Mutating an antibody Fv against a TonB C-terminal domain

The target is the TonB C-terminal domain-containing protein of Longibacter salinarum: MSGMEVISHTSKYLPACFVCCVLLLGGYGAEDSLGQADPVSPERDTVVVADRPPRMIGGMKALRAQVNYPDSARRQGIEGRVFVQFIVTTEGKPVDIKVVRGLHGALDQAAINAVGKMKFDPGLLNGEPTNVVMSLPVTFELDR

The starting Fv, numbered sequentially along each chain, is: VH: QVQLLESGAVLARPGTSVKISCKASGFSISNDAMHWVKQRPGQGLEWIGGNVAGYDFTMYDPKFQGRVTITADTSTSTVFMELSSLRSEDTAVYYCARIDKKEQLYWGQGTLVTVSS VL: DIQMTQSPSSLSASVGDRVTITCKASQDIEKYVSWYQQKPEKAPKSLIYYAGRLEDGVPSRFSGSGSGTDYTLTISSLQPEDFATYYCLQIGLLQLTFGGGTKVEIK

In silico complex, binder last:
Amino acid sequence: MSGMEVISHTSKYLPACFVCCVLLLGGYGAEDSLGQADPVSPERDTVVVADRPPRMIGGMKALRAQVNYPDSARRQGIEGRVFVQFIVTTEGKPVDIKVVRGLHGALDQAAINAVGKMKFDPGLLNGEPTNVVMSLPVTFELDR
Amino acid sequence: QVQLLESGAVLARPGTSVKISCKASGFSISNDAMHWVKQRPGQGLEWIGGNVAGYDFTMYDPKFQGRVTITADTSTSTVFMELSSLRSEDTAVYYCARIDKKEQLYWGQGTLVTVSS
Amino acid sequence: DIQMTQSPSSLSASVGDRVTITCKASQDIEKYVSWYQQKPEKAPKSLIYYAGRLEDGVPSRFSGSGSGTDYTLTISSLQPEDFATYYCLQIGLLQLTFGGGTKVEIK
């Protein structure tokens, strides 16, 4: 049986007999064995400084359009910026979005949600797409 | 009333380190940005770095990266700046500054650090 | 990174004059700019935040305006105590960017 498996160019998915049956597949365990559904780990494949930083598609104007101002914060007259940090993946997706300076619990969550809707051109290191840490403000301003 | 009280003047020799403090009163430092700013004699203001203690988030100007450490102790409401490998050009007044959630800026009195042989 | 270009670097004016100081940012900073006064051997004193909001206790002769990349501090009627250096400051994500300053000398 040797030789045929090698041609498939991606050796890690070849055997249909991926001894998954030994794993007592409770559905959830099988998905975890792939691990590749998880975002790239920031500790291993991510840089803080890239030769070309990631670029948010549509800029700050597009981000403002995605912001949903929570009624509770609006009624309290709370305005300002929530600062978030996240990783832009090589596919241009924002992952691991966290607040690094908050303003209000509902605004903080709204900021996370707004950034989560954005798309990015990925950063480059040595000409190659790379996972890059990015930070930006999310602005909450009441109409006057 | 918001106050930022900085530690006293320091005389240091080149190649040593200095650690200065900024004690905050009238607010909690946990969620505000706390900054350190340098001013050399006769010069303008220069940002060193900042910290948001409640989020364990710190940023430095690249010019100071590797020589500066900014830390905070929320239990004493105090922010620290340690600057190592001191040089004569590090002679300056060092201000702490607070940026609140409305993004208003409050200044400490300044700490004179003098580096001389 | 954002650059702040402040002008003029110095000016001389008489008591009662209207004084205008400008800052230009290298990109849109969404009004997150502050203005500060500093007198010799003193800590900076905050005057204006969010481009045009007056800090408490600051005289109403001080005002700020602007949007996008262009911002202005105005002193409507200069007083003897207004001799000082004035700075703009852009507030980013933890990063602060200072203008070069404008020294205002009273004749």
């Amino acid at each position: 049986m040797s030789g045929m498996e090698v041609i498939s160019h991606t050796s890690k998915y070849l055997p249909a007999c991926f001894v998954c049956c030994v794993l007592l597949l409770g559905g959830y365990g099988a998905e975890d064995s792939l691990g590749q559904a998880d975002p790239v780990s920031p500790e291993r494949d991510t840089v803080v400084v890239a030769d070309r930083p990631p670029r948010m598609i549509g800029g700050m104007k597009a981000l403002r359009a995605q912001v949903n101002y929570p009624d509770s914060a609006r009624r309290q007259g709370i305005e300002g910026r929530v600062f978030v940090q996240f990783i832009v993946t090589t596919e241009g997706k924002p992952v691991d979005i966290k607040v690094v300076r908050g303003l209000h619990g509902a605004l903080d969550q709204a900021a996370i949600n707004a950034v989560g809707k954005m798309k990015f051109d990925p950063g480059l290191l040595n000409g190659e797409p790379t996972n890059v840490v990015m930070s930006l403000p999310v602005t909450f301003e009441l109409d006057r | 009333q918001v106050q930022l009280l900085e530690s006293g003047a320091v005389l240091a020799r080149p190649g040593t380190s200095v650690k200065i403090s900024c004690k905050a009163s009238g607010f909690s430092i946990s969620n505000d940005a706390m900054h350190w700013v340098k001013q050399r004699p006769g010069q303008g203001l220069e940002w060193i770095g900042g910290n948001v203690a409640g989020y364990d988030f710190t940023m430095y100007d690249p010019k100071f990266q590797g020589r500066v450490t900014i830390t905070a102790d929320t239990s004493t409401s105090t922010v620290f700046m340690e600057l190592s490998s001191l040089r004569s050009e590090d002679t300056a007044v060092y201000y702490c500054a607070r940026i609140d959630k409305k993004e208003q800026l409050y200044w400490g009195q300044g700490t004179l650090v003098t580096v001389s042989s | 990174d954002i650059q702040m270009t402040q002008s003029p670097s110095s000016l001389s004016a008489s008591v009662g004059d209207r004084v205008t100081i400008t800052c230009k940012a290298s990109q849109d900073i969404e009004k997150y700019v502050s203005w500060y006064q500093q007198k010799p051997e003193k800590a900076p004193k905050s005057l204006i935040y969010y481009a045009g909001r007056l800090e408490d206790g600051v005289p109403s002769r001080f005002s700020g305006s602007g949007s996008g990349t262009d911002y202005t501090l105005t002193i409507s009627s200069l007083q003897p105590e207004d001799f000082a250096t004035y700075y703009c400051l852009q507030i980013g994500l933890l990063q602060l960017t200072f203008g070069g300053g404008t020294k205002v000398e009273i004749k």

All structures and binding changes here come from computation on predicted interfaces, and none is measured.

Trial 1. VH Y55G with VL Y32D gives a much poorer predicted binder. In the parent sequence, VH Tyr55 in CDR-H2 lies against target Val99, Val100 and Arg101 and hydrogen-bonds to the Gly102 backbone, while VL Tyr32 in CDR-L1 rests on target Arg81 and Thr139. With both rings gone, the Fv cannot be placed reliably.

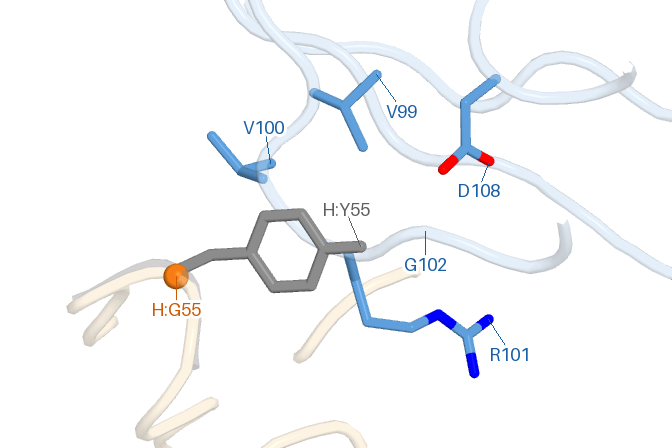
VH Y55G near target Val99 to Gly102 and Asp108, with the old side chain gray, the new orange and the target blue. These views use one predicted model apiece and draw its polar contacts as dashes; only those that persist from model to model count as bonds in the text.

Trial 2. VH Y55L, VH D100T and VL R53N make a poorer predicted binder. Leu55 reaches only target Val100 and cannot supply tyrosine's hydrogen bond. VH Thr100 gives up a marginal contact with target Arg101, and VL Asn53 loses the CDR-L2 salt bridge to target Glu79.

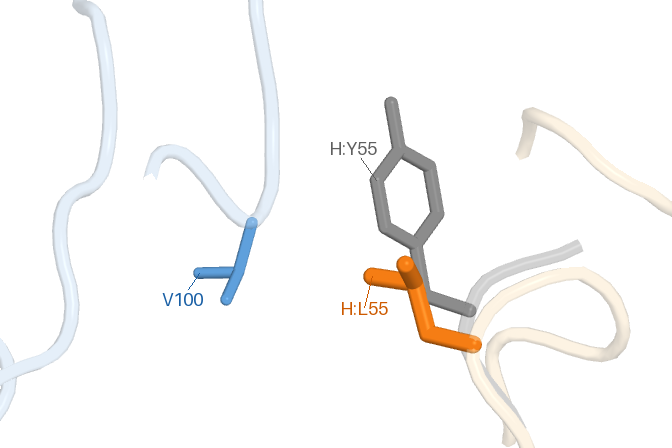
VH Y55L beside target Val100.

Trial 3. With VH V52A and VL Y50E, the Fv is a poorer predicted binder. Alanine seems too short to lean on target Arg101 as valine does. VL Glu50 loses the hydrogen bond to target Glu141, an unpromising partner for another acid.

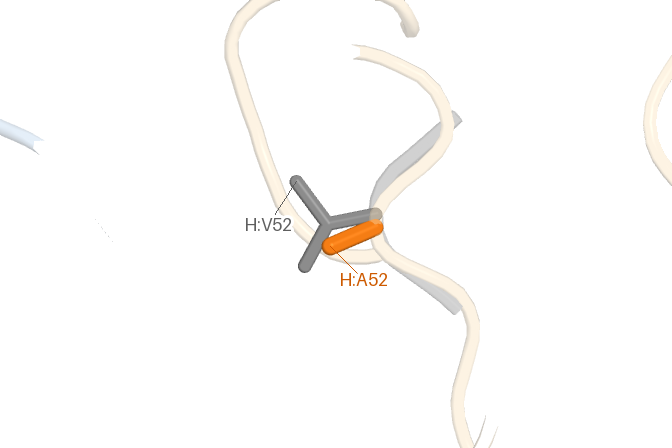
VH V52A, with no target residue near enough to show.

Trial 4. Combining VH F57L and VL E30D yields a poorer predicted binder. VL Asp30 gains a salt bridge to target Arg64 and a hydrogen bond to Thr139. However, VH Leu57 only grazes target Val100, and VH Val52 slips off target Arg101, so the lost packing may outweigh the polar gains.

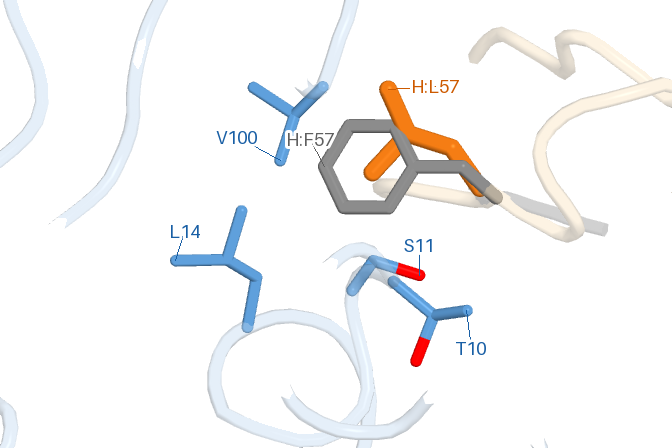
VH F57L with target Thr10, Ser11, Leu14 and Val100.

Trial 5. The VH Y55F, VL Y50D variant is a poorer predicted binder. Phe55 still covers target Val99 and Val100 but loses the Arg101 contact and, lacking a hydroxyl, the Gly102 hydrogen bond. The hydroxyl may therefore matter, although VL Asp50 also drops the bond to target Glu141.

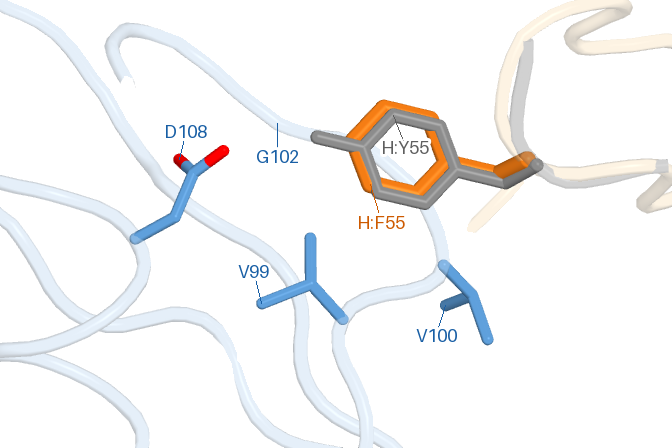
VH Y55F against target Val99, Val100, Gly102 and Asp108.

Trial 6. VH Y55V plus VL Y32E is a much poorer predicted binder. As in trial 1, no dependable binding mode emerges. A small hydrophobe and an acid apparently cannot replace the two broad rings lying on the target's strands.

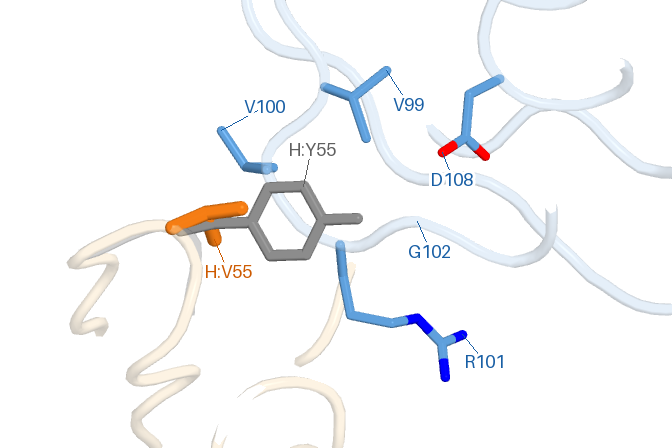
VH Y55V near target Val99 to Gly102 and Asp108.

Trial 7. VL I91N, G92D and L93I, all in CDR-L3, produce a better predicted binder. Asn91 keeps its backbone hydrogen bond to target Arg81, and Asp92 adds another plus a salt bridge, where glycine made little contact. Ile93 largely withdraws from target Phe83, and VL Leu94 takes over. As the Fv resettles, VH Tyr55 gains a hydrogen bond to target Asp108, while VL Tyr50 loses its bond to target Glu141. The firmer hold on Arg81 plausibly helps, and all three mutations enter the parent sequence.

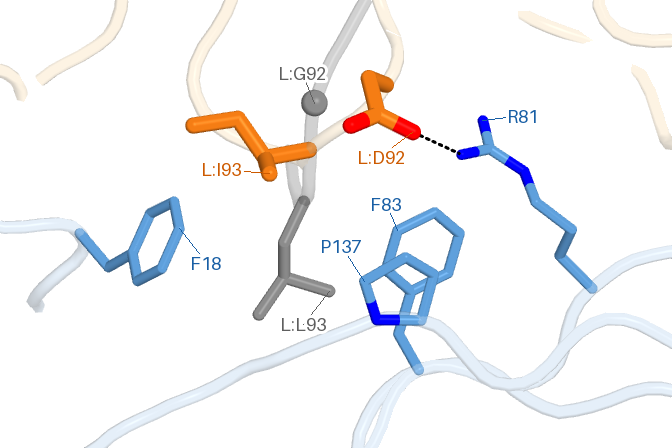
VL L93I and G92D with target Arg81, Phe83 and Pro137.

Trial 8. VH K101R with VL I93L and Q95L is a much poorer predicted binder. The new CDR-H3 arginine keeps lysine's packing on target Leu103 and bonds to its backbone, but sits near the like charge of target Arg101. VL Leu93 gains contact with target Phe83 and Arg101, while VL Leu95 makes none. Repulsion may contribute, as may two lost hydrogen bonds, VH Tyr55 to target Asp108 and VL Asp92 to target Arg81.

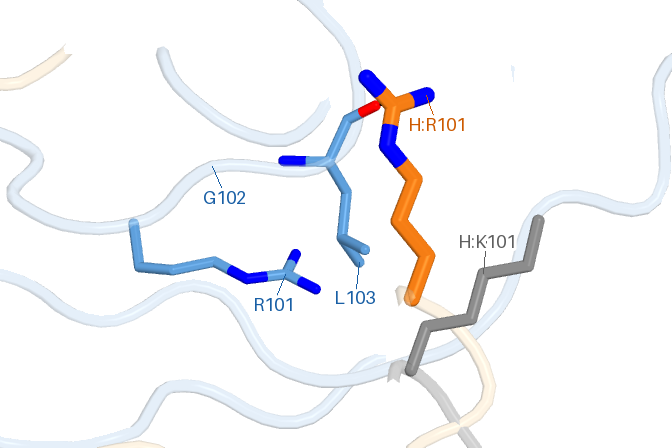
VH K101R beside target Arg101, Gly102 and Leu103.

Trial 9. Introducing VH Y55D, VL Y32Q and VL L94I gives a much poorer predicted binder. Asp55 still bonds to target Gly102, but packs only against Val100 and loses the Asp108 bond. VL Gln32 stays on target Arg81, while VL Ile94 merely brushes target Phe83. The reduced packing is a likely cost.

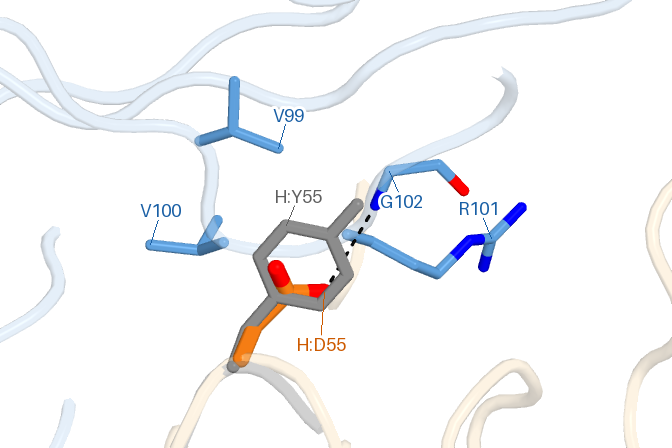
VH Y55D with target Val99 to Gly102.

Trial 10. A poorer predicted binder results from VH F57Y with VL D92G and L94V. The Fv docks differently, with VH Tyr57 adding contacts to target Gln85 and Ser135, and VL Val94 touching target Phe83, Ser135 and Leu136. VL Gly92 surrenders both the salt bridge and the backbone bond to target Arg81, which may count for more.

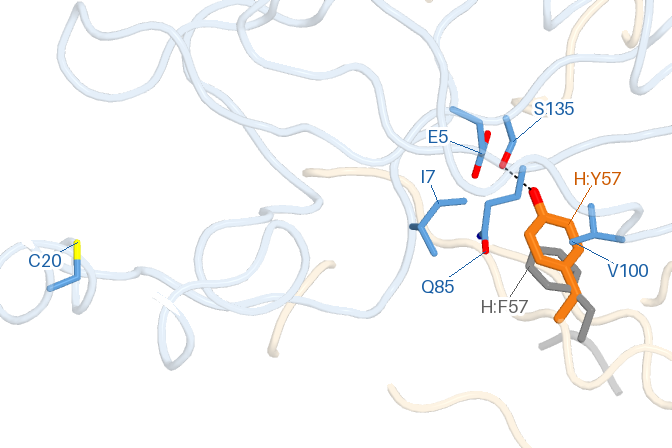
VH F57Y with target residues including Gln85, Val100 and Ser135.

Trial 11. VH F57I and M59D together make a much poorer predicted binder. Ile57 still sits on target Val100, and Asp59 loses only a faint contact with target Phe18. These small contact changes do not explain so large a drop.

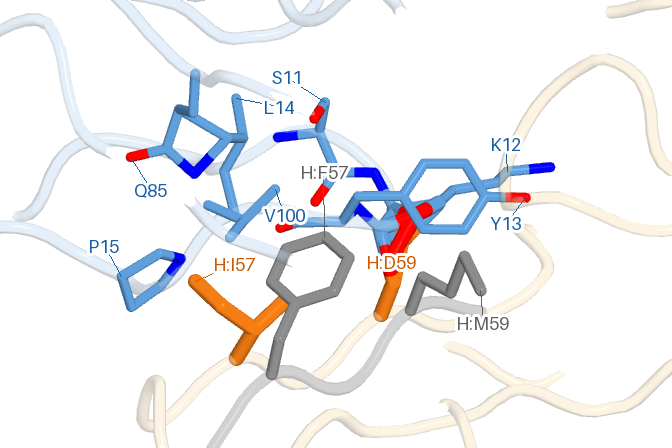
VH F57I and M59D near target Ser11 to Pro15, Gln85 and Val100.

Trial 12. With VH V52L and D56S, the Fv is a much poorer predicted binder. Leu52 meets target Arg101 as valine does, and neither residue at VH 56 holds the target. The contacts offer no clear cause, though the shape of CDR-H2 could be sensitive.

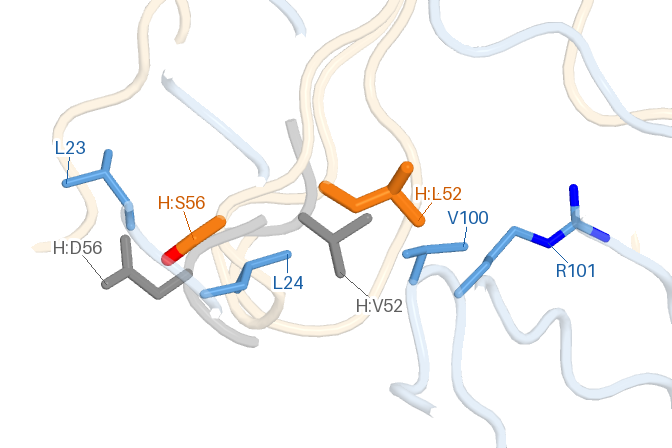
VH V52L and D56S near target Leu23, Leu24, Val100 and Arg101.

Trial 13. VH E103D with VL D92F is a better predicted binder. The shorter CDR-H3 acid keeps its salt bridge to target Arg81 and releases Arg101. VL Phe92 gives up aspartate's salt bridge but retains the backbone bond to Arg81, and its ring settles on target Met60 and Pro137. Covering that nonpolar patch probably helps, though neither mutation is tested alone. Both join the parent sequence.

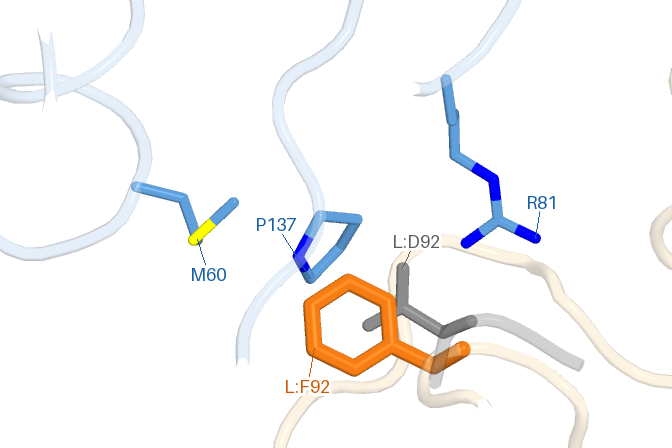
VL D92F with target Met60, Arg81 and Pro137.

Trial 14. VH N31Q, Y55R and F57D give a poorer predicted binder. Gln31 in CDR-H1 stays peripheral. Arg55 bonds to the target Val99 backbone and touches Val100, but loses tyrosine's wider packing and its bonds to Gly102 and Asp108. Asp57 keeps target Val100 but loses Gln85. Charged side chains seem ill suited to this partly nonpolar surface.

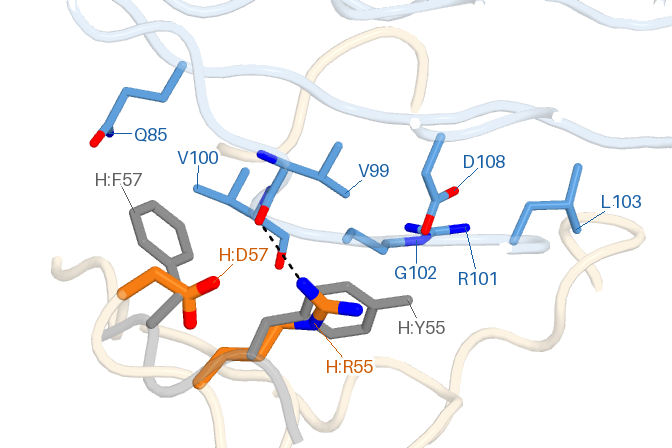
VH Y55R and F57D with target Gln85, Val99 to Leu103 and Asp108.

Trial 15. The VL N91Q, F92I, L94V variant is a poorer predicted binder. Both backbone bonds to target Arg81 survive, and Val94 still meets target Phe83. The clear loss is the packing on target Met60 and Pro137, which Ile92 does not reproduce, supporting a role for the ring.

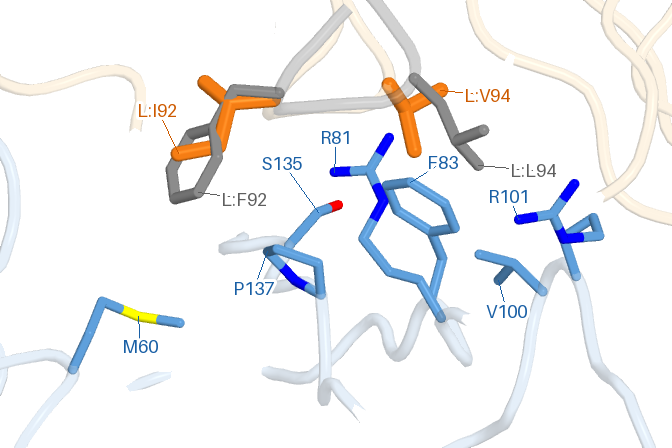
VL F92I and L94V with target residues including Met60, Arg81, Phe83 and Pro137.

Trial 16. VL E30P, N91L and I93H yield a poorer predicted binder. Leu91 preserves the backbone bond to target Arg81, and His93, like isoleucine, only skims target Phe83. Pro30 removes the parent sequence's salt bridge to target Arg64, the most evident loss.

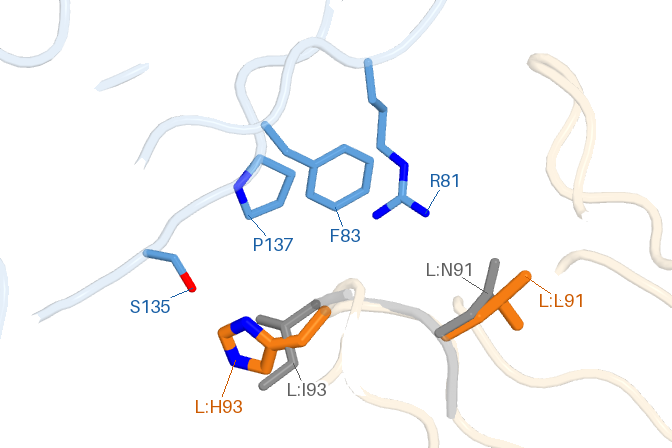
VL I93H and N91L with target Arg81, Phe83, Ser135 and Pro137.

The best design comes from trial 13 and carries VH E103D with VL I91N, G92F and L93I. It has a confidently modelled interface and is a much better predicted binder than the starting Fv: VH: QVQLLESGAVLARPGTSVKISCKASGFSISNDAMHWVKQRPGQGLEWIGGNVAGYDFTMYDPKFQGRVTITADTSTSTVFMELSSLRSEDTAVYYCARIDKKDQLYWGQGTLVTVSS VL: DIQMTQSPSSLSASVGDRVTITCKASQDIEKYVSWYQQKPEKAPKSLIYYAGRLEDGVPSRFSGSGSGTDYTLTISSLQPEDFATYYCLQNFILQLTFGGGTKVEIK

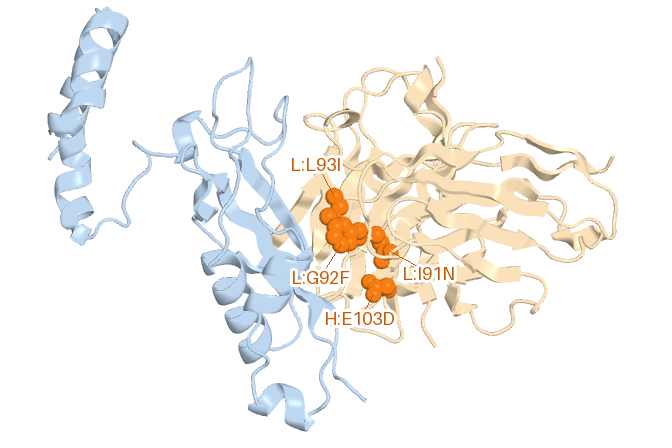
The final complex, with the target pale blue, the Fv pale orange and side chains that differ from the start as orange spheres.

Since mutations always come in groups, each position's role is inferred. On VH, the predictions favor Tyr55, whose ring covers target Val99 to Gly102 while it hydrogen-bonds to Gly102 and Asp108. Around it, they favor Val52 on target Arg101, Phe57 on target Gln85 and Val100, and Lys101 on target Leu103.

Target Arg81 is the other focus, held by an acid at VH 103, the ring of VL Tyr32 and backbone bonds from VL 91 and 92. Nearby, the predictions favor an aromatic at VL 92 over target Met60 and Pro137, a hydrophobe at VL 94 on target Phe83, and an acid at VL 30 facing target Arg64.

They disfavor replacing VH Tyr55 or Phe57, resizing VH Val52, putting acids at VL 32 or 50, and placing arginine at VH 101 beside the target's own Arg101. New polar contacts do not appear to repay the loss of aromatic packing.